A nanobody against ribosomal protein uS10, one substitution at a time

The target is uS10, a protein of the small ribosomal subunit, here from Cryptophyceae. The binder is a nanobody, a single antibody domain that grips mainly through three loops, CDR1 to CDR3. Both the structures and the binding outcomes below come from computation; nothing here was measured at the bench.

Target sequence: MLGKERSSDEKKKEHIRIILASRKIRSLEKICKDIIYKGKIKNIKVKGPVKVPTKILKITTRKSPCGEGTNTWDMFEIRIHKRILDLFSSKNNAKQITSIKIEPGVDIQVSTIEKKTKKKSSESN
Starting nanobody: QVQLQESGGGLVQSGGSLRLSCAASRNLHNLLYAGWYRQAPGNQRELVASIIADGITHYVDSVKGRFTISRDIAENTVYLQMNSLNPEDTAVYYCKGIFLLNVGIYDYWGKGTQVTVSS

A model of the two together, with the target as the first chain:
């Protein structure tokens, strides 16, 4: 280990976006709190969590094919909660923070938001 | 992308049993919903049985007590156990799965498997 080991990633702070989604809101919030805490320990700027509006997945089933004389339908609702965290750190530090144990049923996406130094056209493709 | 492949269909006599399998190309930890649907010639595709991620099941009245939906996370497979089959159960059976992937929600259908119940 180098005595002045700050990885080359630490010389260059990047905008790293963490998106978390789950039907289990308590598990989702616990993971968000864990990530924020680990960021504070490493003196990493963390923005969020941003609460994305809950997506409600409605699955409609017929109550009976026998025609019970009712218009009611059985309906299952699955609520998908989403949180966004933004980290401003090296990739190495971000990987360490996100290497925590993720509970089953929680989905995580980690991406780097690139800073564009080249021409940035408003071209939409 | 998830691929769903049904198997276990075939010809069976009235009163018999079959077990349908729906193998997923991705683990089931992020499966939100799985459903078995059937379509007889000239009819609309109808839900038969479903299971959500919490393990709660639903059955249409015509199959309650005869059919059981289940899943095996280790085998990445959803099952439909069909007992006491009668000719009215004859149809193509389809598996539907809804997955939470890449923080999005995606629906997938299998290609179907034929179930034929003879008198």
């Amino acid at each position: 280990m180098l005595g002045k080991e700050r990885s080359s990633d630490e010389k260059k702070k990047e905008h790293i976006r963490i998106i978390l989604a789950s039907r289990k809101i308590r598990s989702l919030e616990k993971i968000c709190k864990d990530i924020i805490y680990k960021g504070k320990i490493k003196n990493i700027k963390v923005k969020g969590p941003v609460k994305v509006p809950t997506k409600i997945l409605k699955i409609t089933t017929r109550k009976s094919p026998c025609g019970e004389g009712t218009n009611t339908w059985d309906m299952f609702e699955i609520r998908i909660h989403k949180r966004i965290l933004d980290l401003f750190s090296s990739k190495n530090n971000a990987k360490q923070i996100t290497s925590i144990k993720i509970e089953p049923g929680v989905d995580i996406q980690v991406s780097t938001i690139e800073k564009k130094t080249k021409k940035k056209s408003s071209e939409s493709n | 992308q998830v691929q769903l492949q049904e198997s276990g269909g075939g010809l069976v006599q009235s009163g018999g049993s079959l077990r349908l399998s729906c193998a997923a190309s991705r683990n089931l930890h992020n499966l939100l919903y799985a459903g078995w649907y059937r379509q007889a010639p000239g009819n609309q595709r109808e839900l038969v049985a479903s299971i959500i991620a919490d393990g709660i099941t639903h059955y249409v009245d015509s199959v309650k007590g005869r059919f059981t939906i289940s899943r095996d996370i280790a085998e990445n497979t959803v099952y439909l156990q069909m007992n006491s089959l009668n000719p009215e159960d004859t149809a193509v059976y389809y598996c539907k799965g809804i997955f939470l992937l890449n923080v999005g929600i995606y629906d997938y259908w299998g290609k179907g498997t034929q179930v034929t119940v003879s008198s």

Numbering simply counts along each chain, so it differs from the usual antibody schemes. In the starting model, the nanobody sits on a greasy strand surface of the target, edged by charged residues and a loop around P104 and G105. From CDR1, L32 covers the target's I78 and I80, Y33 lies on I59, and H29 touches P104. From CDR2, I52 and H58 meet F76, while D54 forms a salt bridge with R23. CDR3 goes deepest: V103 nestles among I19, A21, D107 and Q109, and its backbone hydrogen-bonds to K82 and D107. Beside it, L100 contacts A21 and D107, and I105 reaches K55 and I80. Each variant below is compared with the baseline, meaning the best design so far.

Basically, Y33->L/D54->N is predicted to push binding downward. Y33, in CDR1, lay against the target's I59, and D54, in CDR2, held R23 through a salt bridge. The variant's model is too uncertain to show what replaces either contact. Asparagine has no charge, so it cannot restore the salt bridge, which may be part of the loss. The baseline stays as it was.

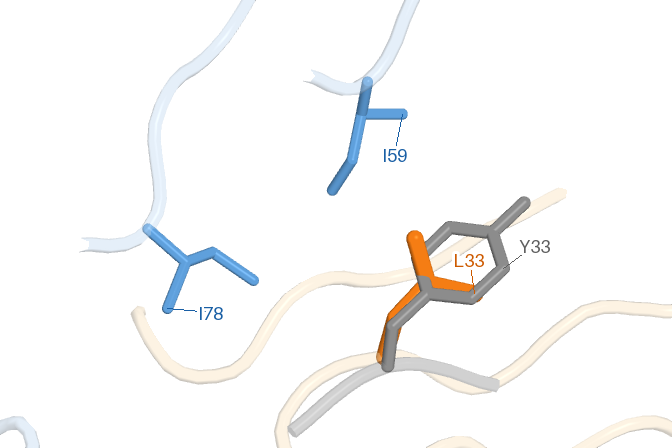
Close-up of Y33->L near the target's I59 and I78, with the old side chain gray, the new one orange and the target's residues blue. The close-ups each come from a single predicted structure, whose polar contacts are dashed; the text counts only contacts that most of the models share.

Should H29->D/G104->D be made, recognition of the target is predicted to improve. In CDR1, D29 keeps the histidine's contact with the target's P104 and adds a backbone-to-backbone hydrogen bond with G105. In CDR3, G104 had no steady contact, whereas D104 forms a salt bridge with K55. That pairing of opposite charges probably helps, though the two substitutions were not separated. This variant becomes the baseline.

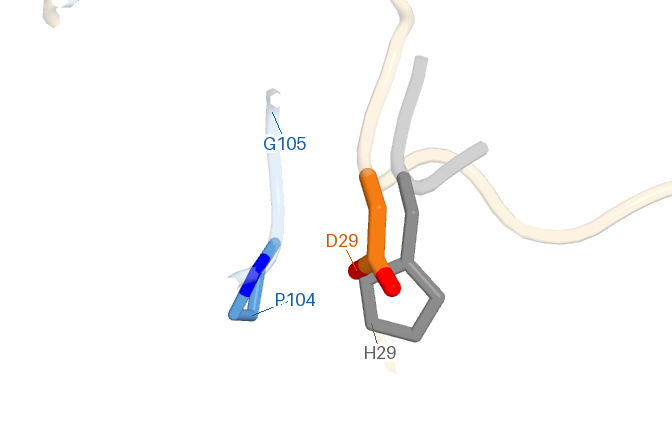
Close-up of H29->D beside the target's P104 and G105.

Looking at N30->F/D104->T, the predicted binding verdict is strongly unfavorable. N30, in CDR1, used its side chain to hydrogen-bond to the backbone of the target's G105, and D104 held K55. Neither new side chain can be placed reliably in the model. Threonine is uncharged, so losing the partner for K55 is a likely contributor, while phenylalanine's share stays unknown. The baseline is unchanged.

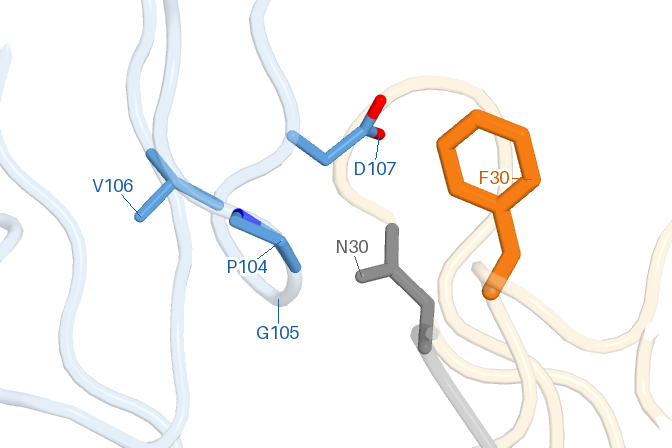
Close-up of N30->F with the target's P104, G105, V106 and D107.

Relative to the baseline, Y33->V/V103->K probably binds much worse, according to the prediction. Y33 rested on the target's I59. V103, at the heart of CDR3, touched I19, A21, D107, I108 and Q109. The model gives no dependable position for the replacements. Lysine puts a long, charged chain where a small greasy one sat, which plausibly hurts, but valine at 33 may also contribute. The variant is set aside.

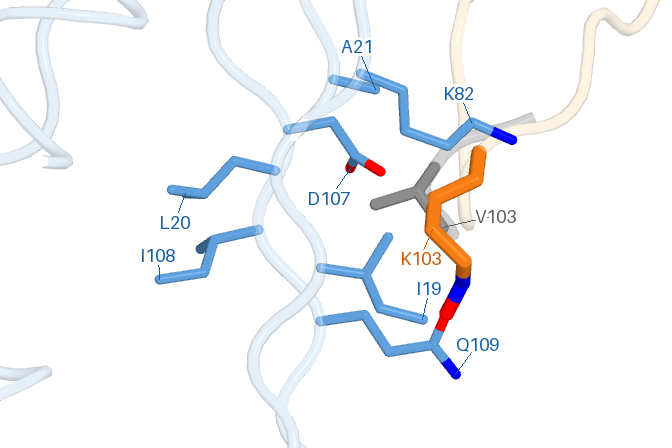
Close-up of V103->K among the target's I19, L20, A21, K82, D107, I108 and Q109.

If the binder takes on L32->F/Y33->P, its engagement with the target will likely be severely impaired. These CDR1 neighbors cover the target's greasy strands, L32 on I78 and I80 and Y33 on I59. The new arrangement cannot be read with any confidence. Phenylalanine is still greasy but bulkier than leucine, so size may matter here; proline, for its part, lacks tyrosine's aromatic ring. The baseline holds.

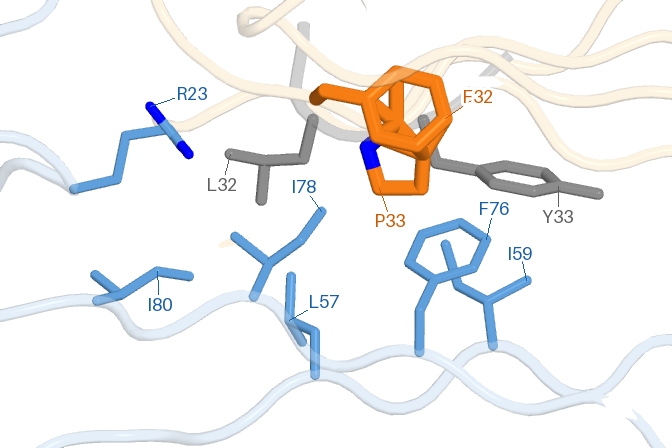
Close-up of L32->F and Y33->P with the target's R23, L57, I59, F76, I78 and I80.

Basically, I56->T/H58->P is predicted to push binding upward. Both positions are in CDR2. I56 had no steady contact, but T56 now meets the target's F76. H58 already touched F76, and P58 does so too while also reaching T61. Nearby, the binder's D61 comes up against K63. Compact side chains seem to fit beside F76, although the gain belongs to the pair. This variant is carried forward as the baseline.

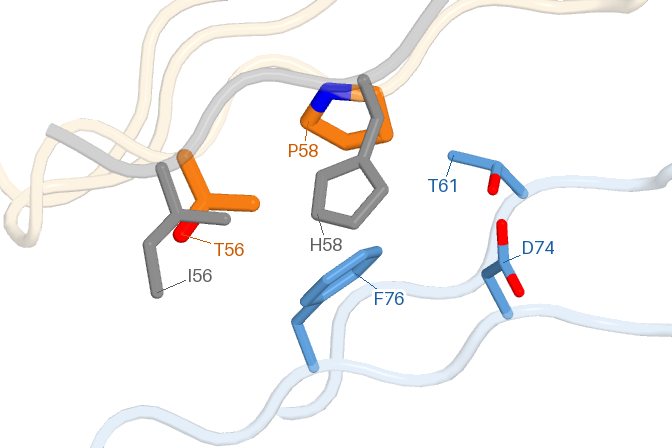
Close-up of I56->T and H58->P near the target's T61, D74 and F76.

Should A53->E/T56->K be made, recognition of the target is predicted to deteriorate. A53, in CDR2, contacts the target's R23 and hydrogen-bonds to it through its own backbone. E53 gives up that hydrogen bond but gains salt bridges with R23 and K24. Meanwhile K56 only grazes F76, and P58 loses T61. A charged lysine is probably a poorer neighbor for F76 than threonine, and the new salt bridges do not make up the difference. The baseline stays.

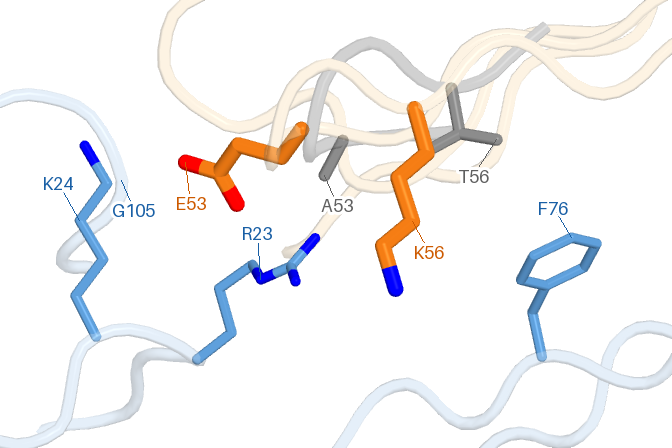
Close-up of A53->E and T56->K with the target's R23, K24, F76 and G105.

Looking at Y33->N/S50->K, the predicted binding verdict is strongly unfavorable. N33 still touches the target's I59, and K50, in CDR2, now reaches I59 as well, where S50 had only brushed T61. I52 also gains I59 and I105 gains L57, but I98 lets go of L57. More contacts do not mean a better fit: setting polar and charged groups against greasy I59 is likely costly. The variant is dropped.

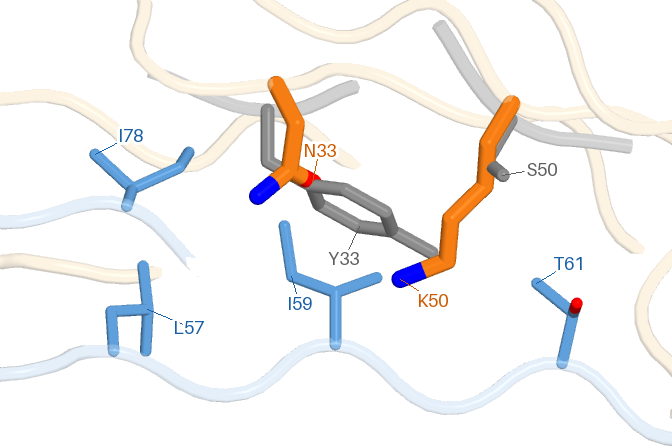
Close-up of Y33->N and S50->K with the target's L57, I59, T61 and I78.

Relative to the baseline, I52->P/L100->P probably binds much worse, as modelled. I52, in CDR2, covered the target's F76 and I78, while L100, in CDR3, sat against A21 and D107. The prediction offers no trustworthy view of either proline. Proline is rigid and smaller than isoleucine or leucine, so it probably fills these spots poorly. Which of the two does more harm is not resolved, and the baseline remains.

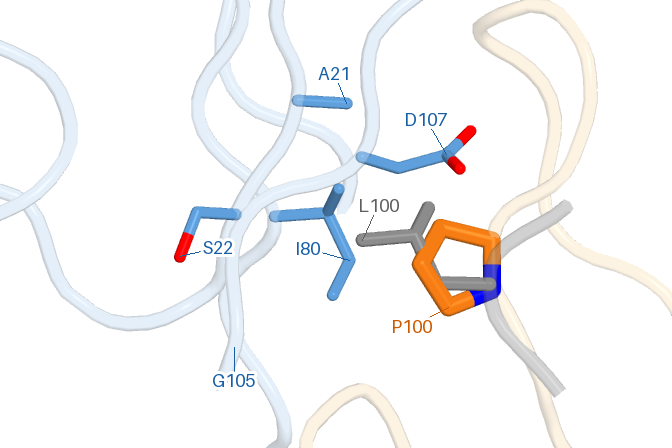
Close-up of L100->P near the target's A21, S22, I80, G105 and D107.

If the binder takes on L32->M/N102->G, its engagement with the target will likely be severely impaired. L32 lay on the target's I78 and I80, and N102, in CDR3, made a backbone hydrogen bond to D107. Both contacts become untraceable in the model. Methionine is greasy too, so greasiness alone does not rescue this variant, and the contacts cannot say which substitution is to blame. The baseline is kept.

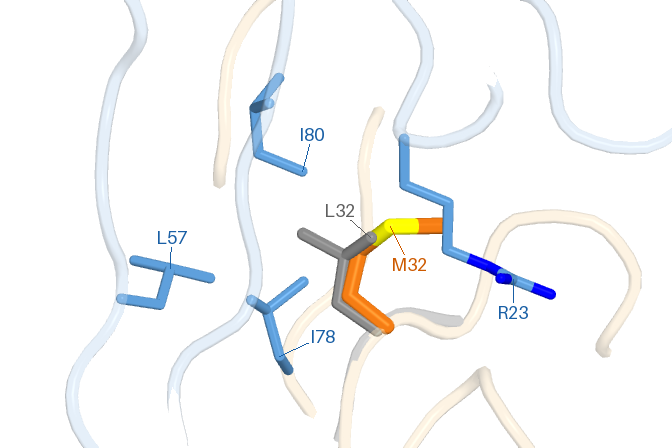
Close-up of L32->M with the target's R23, L57, I78 and I80.

Basically, D29->G/N102->E is predicted to push binding downward. G29 no longer covers the target's P104, though it shows a backbone-to-backbone hydrogen bond with G105. E102 keeps the backbone hydrogen bond to D107. Glycine has no side chain to offer P104, which may explain part of the loss, but glutamate's effect is not isolated. The baseline does not move.

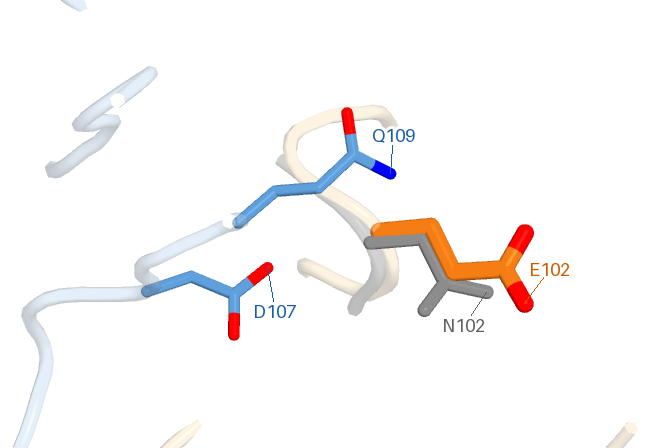
Close-up of N102->E beside the target's D107 and Q109.

Should D29->N/V103->I be made, recognition of the target is predicted to continue essentially unaltered. N29 still touches the target's P104. I103 keeps I19, A21 and Q109 and both backbone hydrogen bonds, to K82 and D107, while its side chain gives up L20, D107 and I108. Isoleucine is as greasy as valine and only slightly larger, which probably makes it a tolerable stand-in. With no gain, the baseline stays in place.

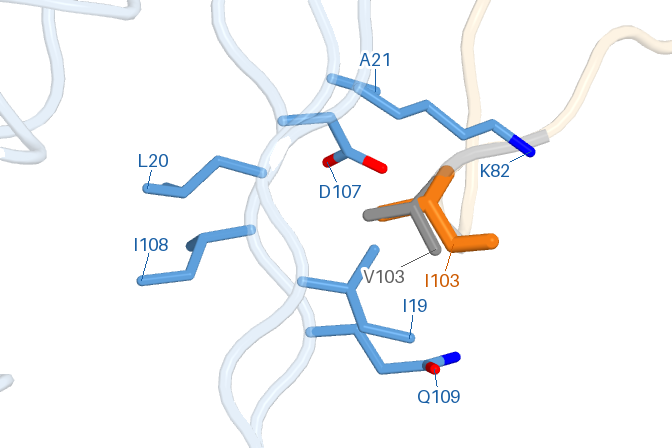
Close-up of V103->I with the target's I19, L20, A21, K82, D107, I108 and Q109.

Looking at N30->L/L101->V, the predicted binding verdict is favorable. N30 had touched the target's G105 and hydrogen-bonded to its backbone. L30 trades that hydrogen bond for broader contact with G105, V106 and D107. In CDR3, position 101 only skims D107 before and after. Elsewhere, R26 gains a salt bridge with D107, and D61 a backbone-to-backbone hydrogen bond with K63. Greasy leucine probably suits V106 better than asparagine did, although the pair was not split. This variant becomes the baseline.

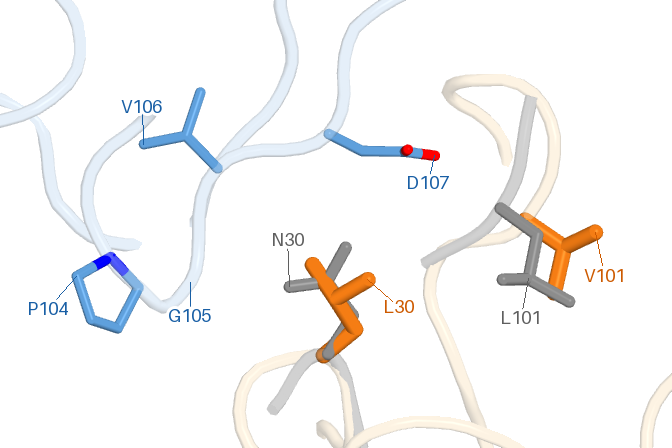
Close-up of N30->L and L101->V with the target's P104, G105, V106 and D107.

Relative to the baseline, D29->T/L100->G probably binds much worse, by the same kind of prediction. D29 met the target's P104, and L100 covered A21 and D107. No reliable placement emerges for either replacement. Glycine removes the whole leucine side chain, a likely cause of trouble, but threonine at 29 cannot be cleared. The baseline is retained.

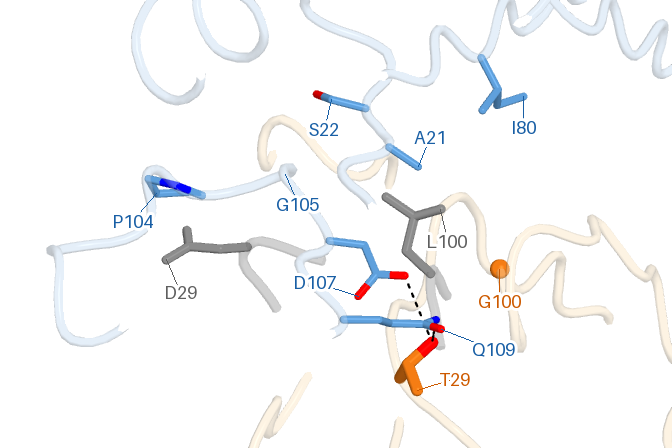
Close-up of D29->T and L100->G with the target's A21, S22, I80, P104, G105, D107 and Q109.

If the binder takes on T56->M/L100->N, its engagement with the target will likely be severely impaired. M56 still touches the target's F76. N100 keeps A21 but loses D107, and around it R26 drops its salt bridge with D107 and L30 loses V106. Polar asparagine is probably a weak substitute for leucine against A21, though methionine may add to the damage. The variant goes no further.

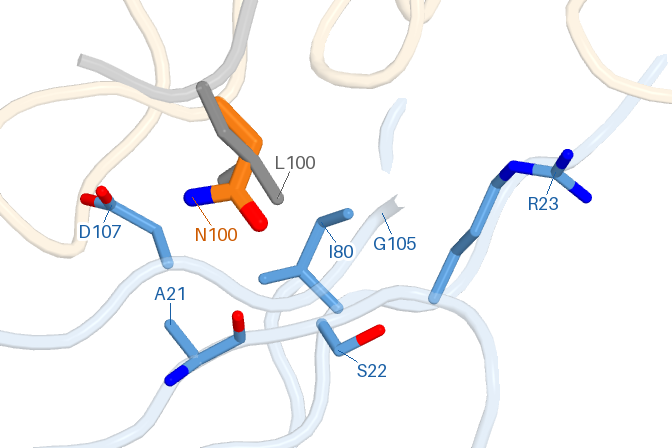
Close-up of L100->N near the target's A21, S22, R23, I80, G105 and D107.

Basically, L30->D/L100->I is predicted to push binding sharply downward. D30 loses all of leucine's steady contacts with the target's G105, V106 and D107, whereas I100 keeps both A21 and D107. L32 and I98 also come away from L57, and D104 switches its salt bridge from K55 to K82. Placing a negative charge near D107 is a plausible cause, but isoleucine is not shown to be harmless. The baseline stands.

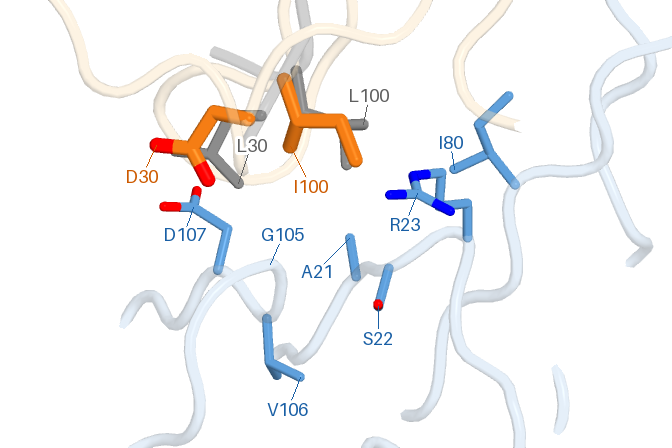
Close-up of L30->D and L100->I with the target's A21, S22, R23, I80, G105, V106 and D107.

Should A53->L/I105->T be made, recognition of the target is predicted to deteriorate. L53 keeps both the contact and the backbone hydrogen bond to the target's R23. T105, in CDR3, still touches I80, gains L57 and hydrogen-bonds to K55, which I105 had merely touched. L32 shifts from L57 toward R23. With so much preserved, the contacts do not clearly explain the loss. The baseline is unchanged.

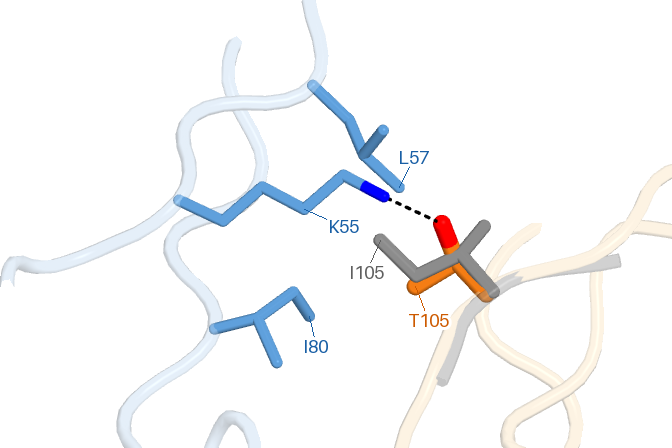
Close-up of I105->T with the target's K55, L57 and I80.

Looking at L32->D/T56->I, the predicted binding verdict is strongly unfavorable. L32 had covered the target's L57, I78 and I80. D32 keeps only I78, while gaining contact and a salt bridge with R23. I56 still meets F76, but R26 loses its salt bridge with D107, and L30 loses V106 and D107. A charged group among greasy residues is probably expensive, and the new salt bridge does not compensate. The baseline is not replaced.

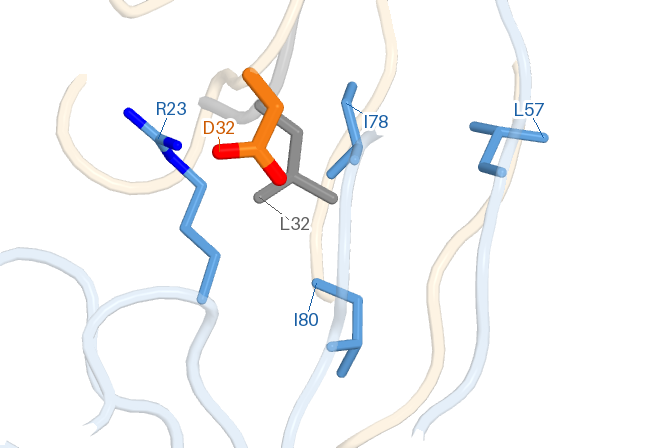
Close-up of L32->D with the target's R23, L57, I78 and I80.

The best design is therefore the N30->L/L101->V variant, which also carries H29->D, G104->D, I56->T and H58->P. It is predicted to bind far better than the starting nanobody, and its modelled interface is a confident one.

Final nanobody: QVQLQESGGGLVQSGGSLRLSCAASRNLDLLLYAGWYRQAPGNQRELVASIIADGTTPYVDSVKGRFTISRDIAENTVYLQMNSLNPEDTAVYYCKGIFLVNVDIYDYWGKGTQVTVSS

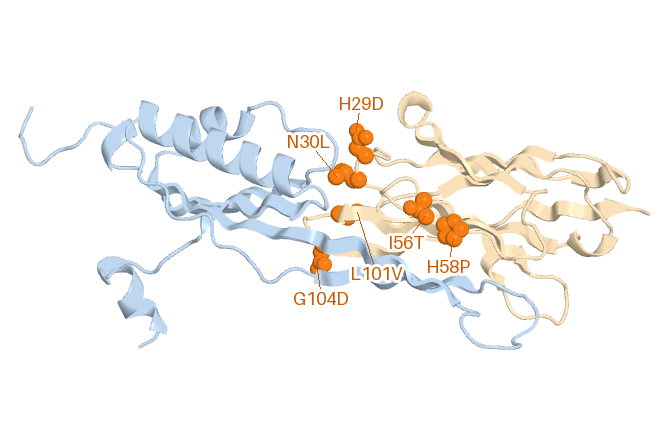
The whole final complex, with the target pale blue, the binder pale orange and the side chains that differ from the start shown as orange spheres.

What does this target want from a binder? The predictions favor a greasy core with a few well-placed charges at its edge. In CDR1, keep leucine at 32 over L57, I78 and I80: phenylalanine, methionine and aspartate all came with large losses, each alongside another substitution. Keep tyrosine at 33 on I59, since leucine, valine, proline and asparagine all accompanied losses. Leucine looks good at 30, where aspartate lost its contacts. At 29, aspartate or asparagine seems acceptable, and glycine or threonine riskier.

In CDR2, small residues are favored: alanine at 53 by R23, and threonine at 56 with proline at 58 by F76. Extra salt bridges to R23 did not rescue the variants that gained them.

In CDR3, leucine at 100 is the safest choice, as proline, glycine, asparagine and even isoleucine appeared only in much weaker variants. Position 103 wants a compact greasy residue, valine or isoleucine, rather than lysine. Aspartate at 104 answers K55, and isoleucine at 105 is worth keeping. Above all, avoid putting charge into the greasy center or trimming the side chains that fill it. Because substitutions came in pairs, these remain leanings of the predictions, not proven rules.